# Shaping a minibinder against a MotY N-terminal domain-containing protein

We start with a 70-residue minibinder of three helices. Its third helix lies across strands of the target, a MotY N-terminal domain-containing protein from a Gammaproteobacteria bacterium, while the first two reach neighbouring parts of the surface.

Here is the target: MLTKNNTDTLRLRSLLFSMLVIASSSSAAEFEVGEPWKTIEGWQIRVDRSLDNSCFLIRRYPDNSLLQLGYNKPSQSMYIMVGSPSWQSLEAGEKQPITLRFGHAEPRVIQANRVEQYGVPVLVAGLGPYEKLGDFMNEFMLKHSLRVEYPNAAALRLSLKSSFKGVAVLKDCQKRFDKMEPEKD

And here is the starting design: SIKDLYKALVEAFKKAYKKGDEEARKKLADLAEKIIKNAAKKGDEQLGLYYIGFEEIIAALEEKIKKEKK

Predicted starting complex, target first:
């Protein structure tokens, strides 16, 4: 058995097994993903060191729904997460088309995956590379609400109050951590 | 590590892109989709974000291919 070739194969198998074995759990630590950076007017800005120091903003709502917008630095893209305790009937594993509507703007249809995170069902979707996000970010910063819809499920309406300030702090966070080398595990 | 696997897959896709190897690009995109589905079933947000990001890289390079062929 050749150790060099087997070592590479074992690494790939180990990573795949880790993906399959990682248990979904709802704990206080999962509600505190990332390290805190700043909080402004209801928006928590945090840094995810495991994602090359990608900063994100997150807001929790009184009904236990949530909204997260973050950088995905390894791919130079952004993502959005929305979660609601009312979405218990969604099945994990398959992409779902969801509709995002900022205020009265034209709706956007994107593909999202259901995950279990923060103690509620969460839909996570990539938003595309940095250079294509200007219109999305403008609407997120300037509109007062985000409505999330998909077929046969209750719509979710989220306040974007103070999102302009939240995004400003998010950008400052990412500028700061872009100048720093990633920490070792 | 997850980061090491991500880097290896990104480099493999970039090599397939440079060679014009459409079949290899399709196989790598299919692999990423399977990994995202498995991460979603297990609730692994961190792993899922790496592979969602890989799909974004795929989409950007596939768009460049379309523009270069016009």
């Amino acid at each position: 058995m050749l150790t060099k070739n087997n070592t590479d194969t074992l690494r790939l198998r180990s990573l795949l097994f880790s993906m399959l074995v990682i248990a979904s759990s709802s704990s206080a630590a999962e509600f505190e993903v990332g390290e805190p950076w700043k909080t402004i007017e209801g928006w928590q800005i945090r840094v995810d060191r495991s994602l090359d120091n990608s900063c994100f903003l997150i807001r929790r709502y009184p009904d236990n729904s949530l909204l997260q917008l973050g950088y995905n630095k390894p791919s130079q893209s952004m993502y959005i997460m929305v979660g609601s305790p009312s979405w218990q009937s969604l099945e994990a594993g398959e992409k779902q088309p969801i509709t995002l509507r900022f205020g009265h703007a034209e709706p956007r249809v994107i593909q999202a995956n259901r995950v279990e995170q923060y103690g509620v069902p969460v839909l996570v979707a990539g938003l595309g590379p940095y250079e294509k996000l200007g219109d999305f970010m403008n609407e997120f910063m300037l509109k007062h609400s985000l409505r999330v819809e998909y077929p046969n499920a209750a719509a979710l309406r989220l306040s974007l109050k103070s999102s302009f300030k939240g995004v400003a702090v998010l950008k400052d966070c990412q500028k700061r951590f872009d100048k720093m080398e990633p920490e070792k595990d | 590590s997850i980061k090491d696997l991500y880097k290896a897959l990104v480099e493999a896709f970039k090599k397939a892109y440079k060679k014009g190897d459409e079949e290899a690009r399709k196989k790598l995109a299919d692999l990423a989709e399977k990994i995202i589905k498995n991460a979603a079933k297990k609730g692994d947000e961190q792993l899922g974000l790496y592979y969602i990001g890989f799909e974004e890289i795929i989409a950007a390079l596939e768009e460049k291919i379309k523009k270069e062929k016009k």

Every structure and outcome we discuss is computed, so real binding may differ. We compare each design with the best design so far.

## Proline in place of Gly43

We begin with proline in place of the binder's Gly43, and the design ranks lower. The glycine sits in the loop before helix 3, just grazing the target's Val115, Glu116 and Gln117. With proline, the binder has no reliable placement. Perhaps this turn needs a backbone shape that proline's ring forbids. We keep glycine.

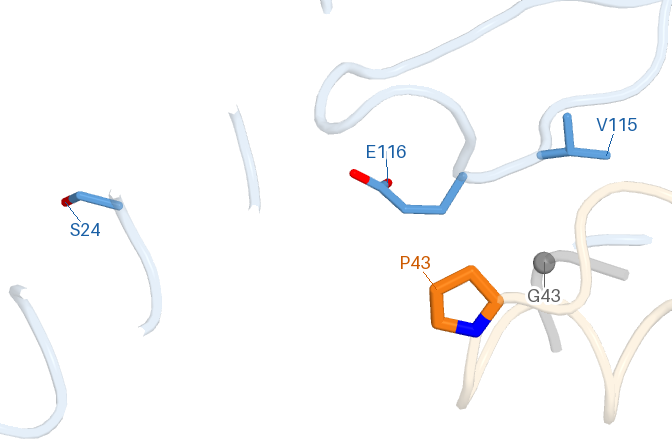
Proline in place of Gly43 near the target's Val115 and Glu116, with the old side chain gray, the new one orange and target residues blue. These views use one predicted model apiece and draw its polar contacts as dashes; the discussion ignores those that don't recur across predictions.

## Leucine in place of Glu45

Leucine in place of Glu45, on helix 3, is predicted to stabilize the complex greatly. The glutamate rests against the target's Met81; leucine keeps that contact and adds Gln117 and Val124. This largely greasy patch probably prefers a hydrocarbon to a charge that is costly to strip of water. The gain comes even though the binder's Leu49, Ile52 and Glu56 lose contact with Met81, Val124 and Ser77, respectively. We carry leucine forward.

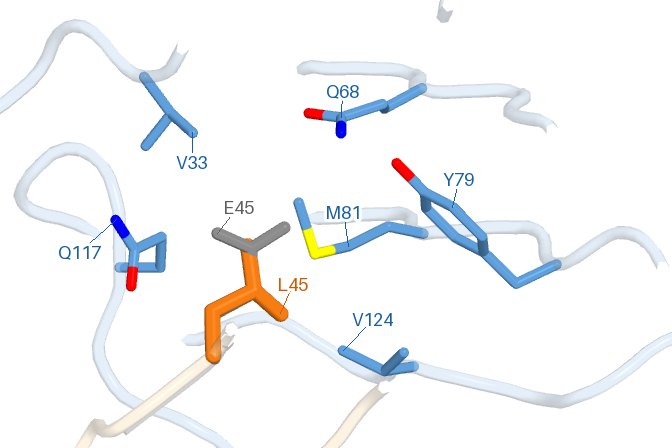
Leucine in place of Glu45, with the target's Met81, Gln117 and Val124.

## Aspartate in place of Tyr6

With aspartate in place of Tyr6, on helix 1, the design ranks far lower. Tyrosine lies against the target's Pro74 and hydrogen-bonds to its backbone. Aspartate is short, charged and unable to donate that bond, which may explain why the binder's position becomes uncertain. Tyrosine stays.

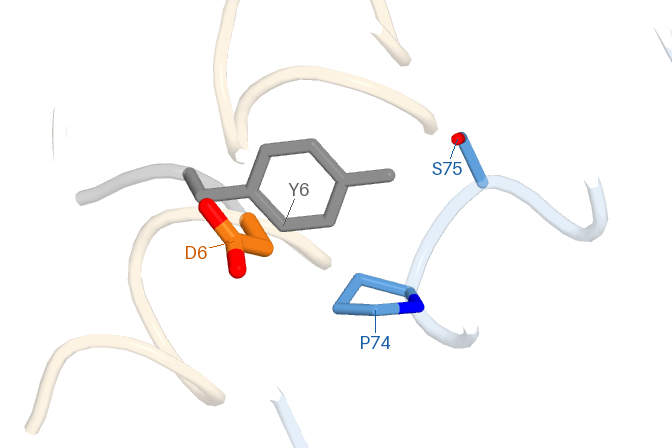
Aspartate in place of Tyr6, near the target's Pro74 and Ser75.

## Alanine in place of Leu49

Now we put alanine in place of Leu49, a change predicted to destabilize the complex severely. From helix 3, leucine nestles against the target's Leu51 and Tyr79, and its backbone hydrogen-bonds to Asn72. The alanine design finds no dependable pose. Alanine has the same backbone groups, so the likely loss is nonpolar bulk. We retain leucine.

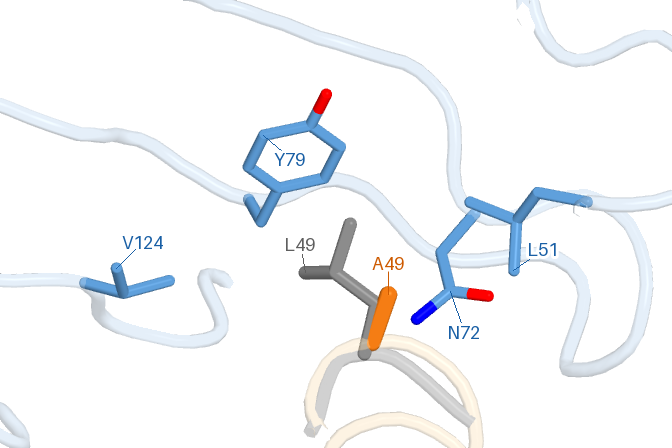
Alanine in place of Leu49, laid onto the earlier pose, with the target's Leu51, Asn72 and Tyr79.

## Tryptophan in place of Tyr50

Tryptophan in place of Tyr50, next along the helix, ranks higher. Both residues hydrogen-bond to the backbone of the target's Ser50 and lean on Leu51 and Pro74. But the pose shifts, and the binder's Ile52 and Glu56 regain their contacts with Val124 and Ser77. The broader ring may seat the helix better while still donating a hydrogen bond. This becomes the best design so far.

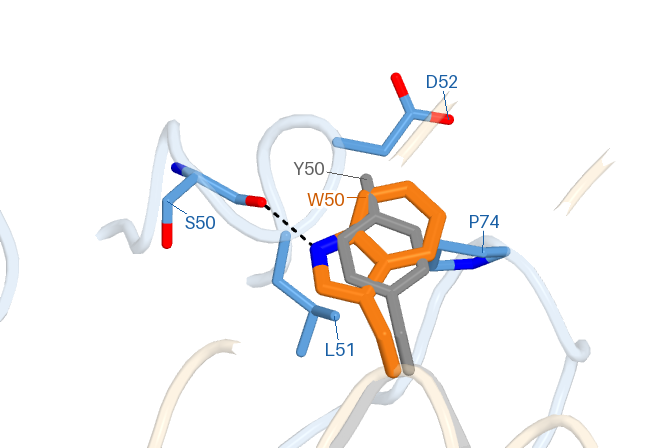
Tryptophan in place of Tyr50, with the target's Ser50, Leu51 and Pro74.

## Phenylalanine in place of Tyr6

What about phenylalanine in place of Tyr6? It ranks far lower. The ring still meets the target's Pro74, but without the hydroxyl, the hydrogen bond to its backbone disappears. Together with aspartate, this suggests the position needs both a ring and a donor at its tip. We keep tyrosine.

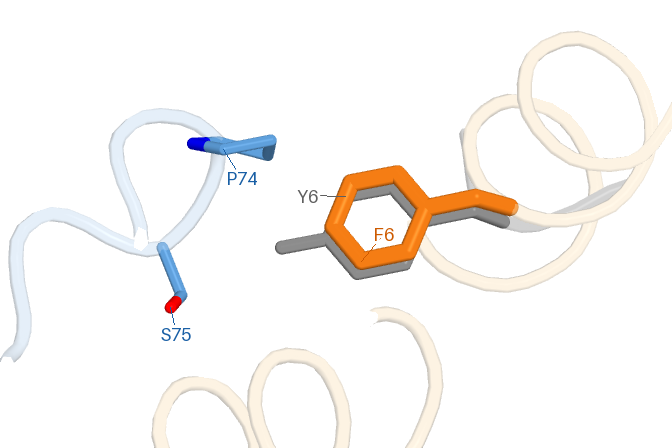
Phenylalanine in place of Tyr6, beside the target's Pro74 and Ser75.

## Phenylalanine in place of Ile36

On helix 2, phenylalanine in place of Ile36 is predicted to destabilize the complex sharply. Isoleucine touches the target's Asn113, whereas phenylalanine finds no lasting partner. The binder moves, losing the hydrogen bond from its Tyr6, the contact of Lys41 with Gly93, and that of Glu56 with Ser77. The ring may fit poorly here, and isoleucine remains.

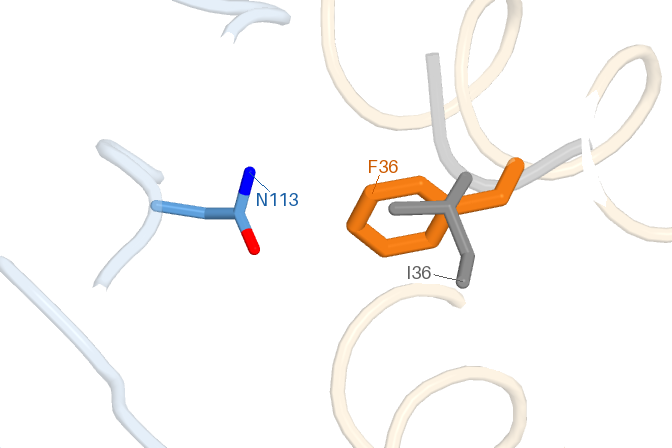
Phenylalanine in place of Ile36 near the target's Asn113, with the old binder laid onto the new pose.

## Threonine in place of Gln46

The design ranks higher with threonine in place of Gln46, on helix 3. Either side chain touches and hydrogen-bonds to the target's Ser50, so the contacts alone don't explain the gain. The pose does shift, and a shorter, less flexible residue might make that bond at lower cost. Threonine joins Leu45 and Trp50 in the best design so far.

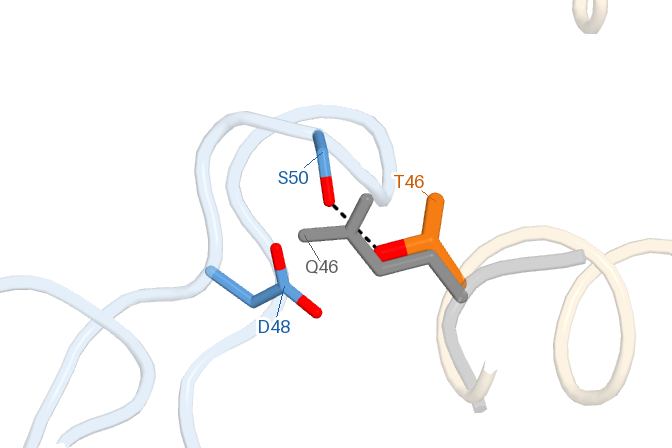
Threonine in place of Gln46, with the target's Asp48 and Ser50.

## Tyrosine in place of Ile36

Tyrosine in place of Ile36 ranks far lower. In the current pose, isoleucine only brushes the target's Asn113. Tyrosine presses against Gly93 and Asn113 and hydrogen-bonds to the backbone of Arg114.

But look elsewhere. The binder's Lys37 loses Gly93 and its salt bridge with Glu94, and its Asp4 approaches the target's like-charged Asp185. The binder's Thr46 switches its hydrogen bond from Ser50 to Asp48, and Leu45 gains a backbone bond to Gln117. The new contacts apparently fail to repay the disruption, so we keep isoleucine.

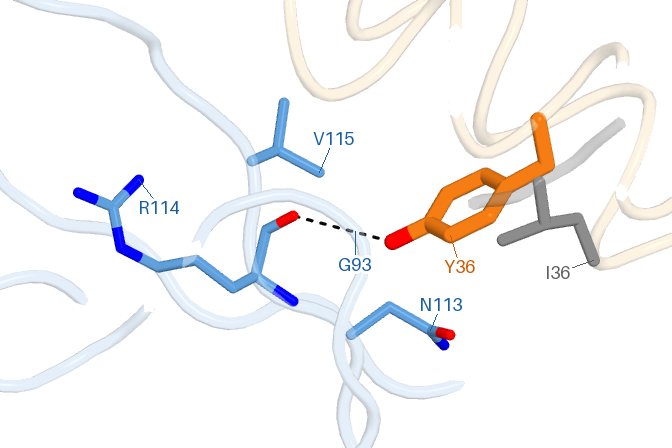
Tyrosine in place of Ile36, with the target's Gly93, Asn113 and Arg114.

## Tyrosine in place of Leu45

Putting tyrosine in place of Leu45 is predicted to destabilize the complex. It keeps leucine's contacts with the target's Met81 and Gln117, reaches Val33, and hydrogen-bonds to Gln68 and Tyr79. That sounds attractive and leaves the drop unexplained. Recalling glutamate, we might infer that this patch prefers a compact side chain with no polar group to bury. Leucine stays.

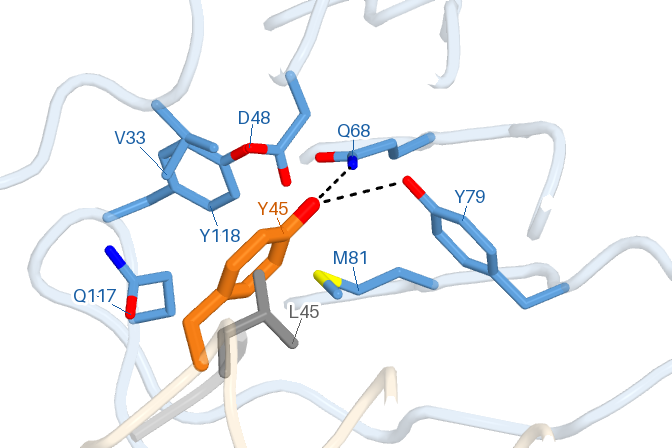
Tyrosine in place of Leu45, among the target's Val33, Gln68, Tyr79, Met81 and Gln117.

## Tyrosine in place of Lys41

With tyrosine in place of Lys41, on helix 2, the design ranks lower. Lysine skims the target's Ala92 and Gly93; tyrosine settles against Ala92 and hydrogen-bonds to its backbone. The binder's Ala40 also gains Val115, and Leu45 a backbone bond to Gln117. However, its Thr46 again trades Ser50 for Asp48, Glu56 leaves Ser77, and Glu63 loses its salt bridge with Lys132. The local gain seems to come at the expense of helix 3. We retain lysine.

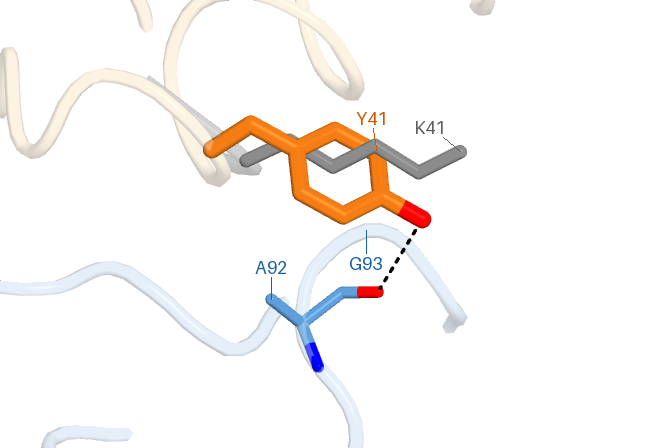
Tyrosine in place of Lys41, beside the target's Ala92 and Gly93.

## Glutamine in place of Ile36

Glutamine in place of Ile36 ranks far lower. Isoleucine has only a glancing contact with the target's Asn113, and glutamine's contacts with Lys95 and Asn113 are just as faint. The interface offers no clear explanation; isoleucine may matter for the binder's own packing. It stays.

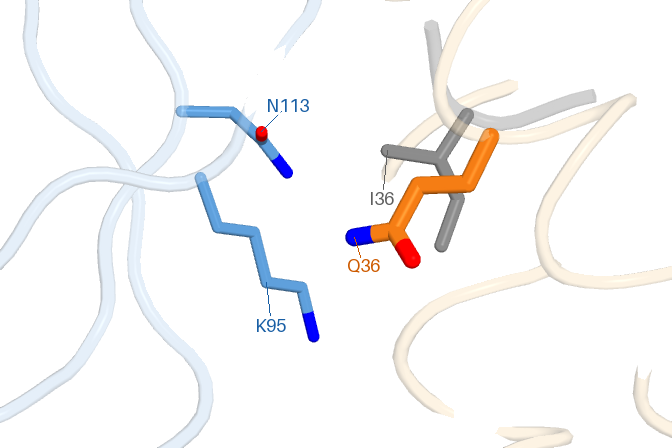
Glutamine in place of Ile36, near the target's Lys95 and Asn113.

## Serine in place of Ile52

Back on helix 3, serine in place of Ile52 is predicted to destabilize the complex greatly. Isoleucine sits against the target's Val124, while serine hardly reaches Gly126. The binder's Glu56 also loses its hydrogen bond to the backbone of Gly128. A small polar residue probably leaves the valine uncovered and loosens this stretch of helix. We keep isoleucine.

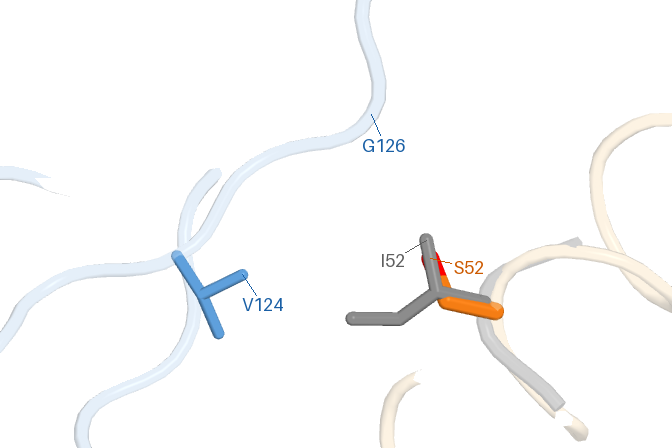
Serine in place of Ile52, with the target's Val124 and Gly126.

## Asparagine in place of Ile36

For asparagine in place of Ile36, the ranking is far lower, although a faint contact with the target's Asn113 becomes a hydrogen bond. Aromatic and amide side chains have both fared badly here. Perhaps isoleucine's branched, nonpolar shape supports the binder's fold in a way neither can. We leave it in place.

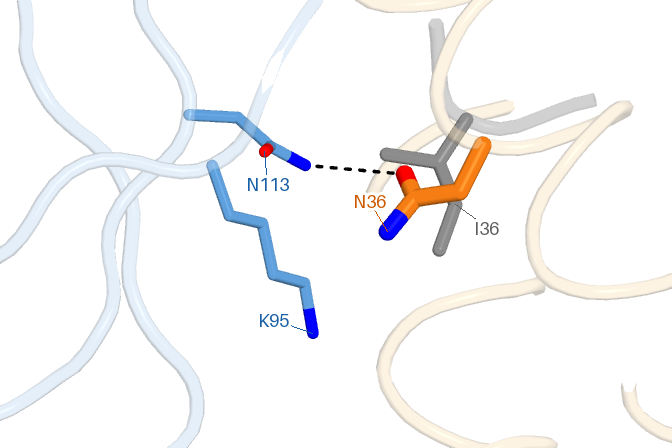
Asparagine in place of Ile36, near the target's Lys95 and Asn113.

## Phenylalanine in place of Lys3

Phenylalanine in place of Lys3, on helix 1, ranks far lower. Lysine forms a salt bridge with the target's Asp52; the uncharged ring makes no stable contact. The binder's Tyr6 also loses its hydrogen bond to Pro74, suggesting that the salt bridge helps position this helix. Lysine stays.

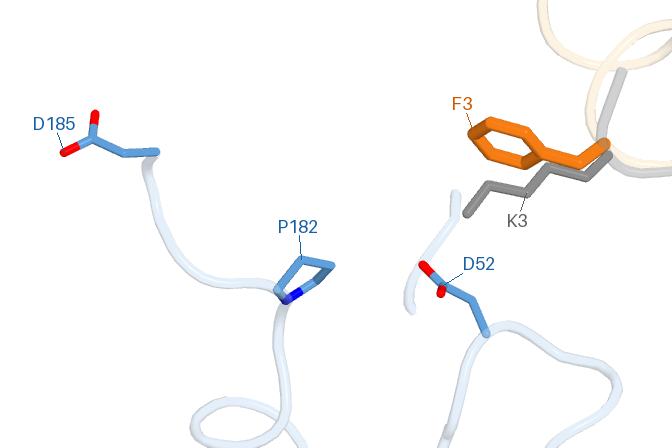
Phenylalanine in place of Lys3, with the target's Asp52, Pro182 and Asp185.

## What this target wants

The best design overall carries leucine in place of Glu45, threonine in place of Gln46 and tryptophan in place of Tyr50. It ranks far higher than the start, with a confidently predicted interface.

Here is its sequence: SIKDLYKALVEAFKKAYKKGDEEARKKLADLAEKIIKNAAKKGDLTLGLWYIGFEEIIAALEEKIKKEKK

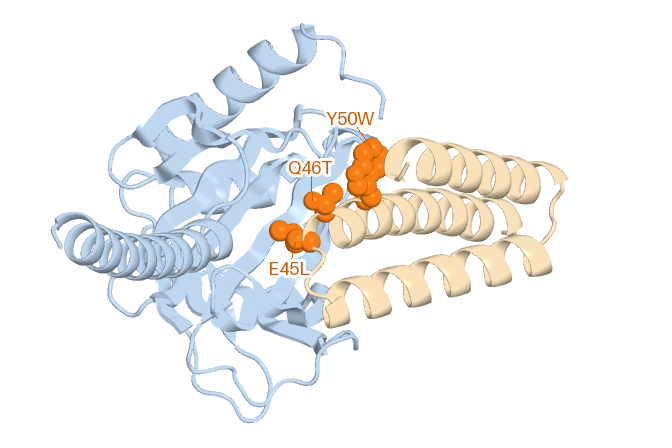
The final complex, with the target pale blue, the binder pale orange and the changed side chains as orange spheres.

The predictions favor a nonpolar core on the binder's third helix: Leu45 against the target's Met81 and Gln117, Leu49 against Leu51 and Tyr79, and Ile52 against Val124. Alongside, they favor compact, polar Thr46 at the target's Ser50, and the broad ring of Trp50 over Leu51 and Pro74. On helix 1, they favor a positive Lys3 facing the target's Asp52, and Tyr6 with both its ring and hydroxyl at Pro74.

The binder's Lys37, Glu55 and Glu63 pair with the target's Glu94, Lys95 and Lys132, while its Glu56 bonds to the Gly128 backbone and Ile57 meets Ser75. None of these binder positions is varied here, so their importance is less certain.

The predictions argue against proline at binder position 43, small residues at 49 or 52, aromatics or amides at 36, and tyrosine at 41 or 45. Here, an added hydrogen bond is no guarantee of a higher rank, and the modelled complex does best when a side chain suits its patch and leaves the surrounding anchors in place.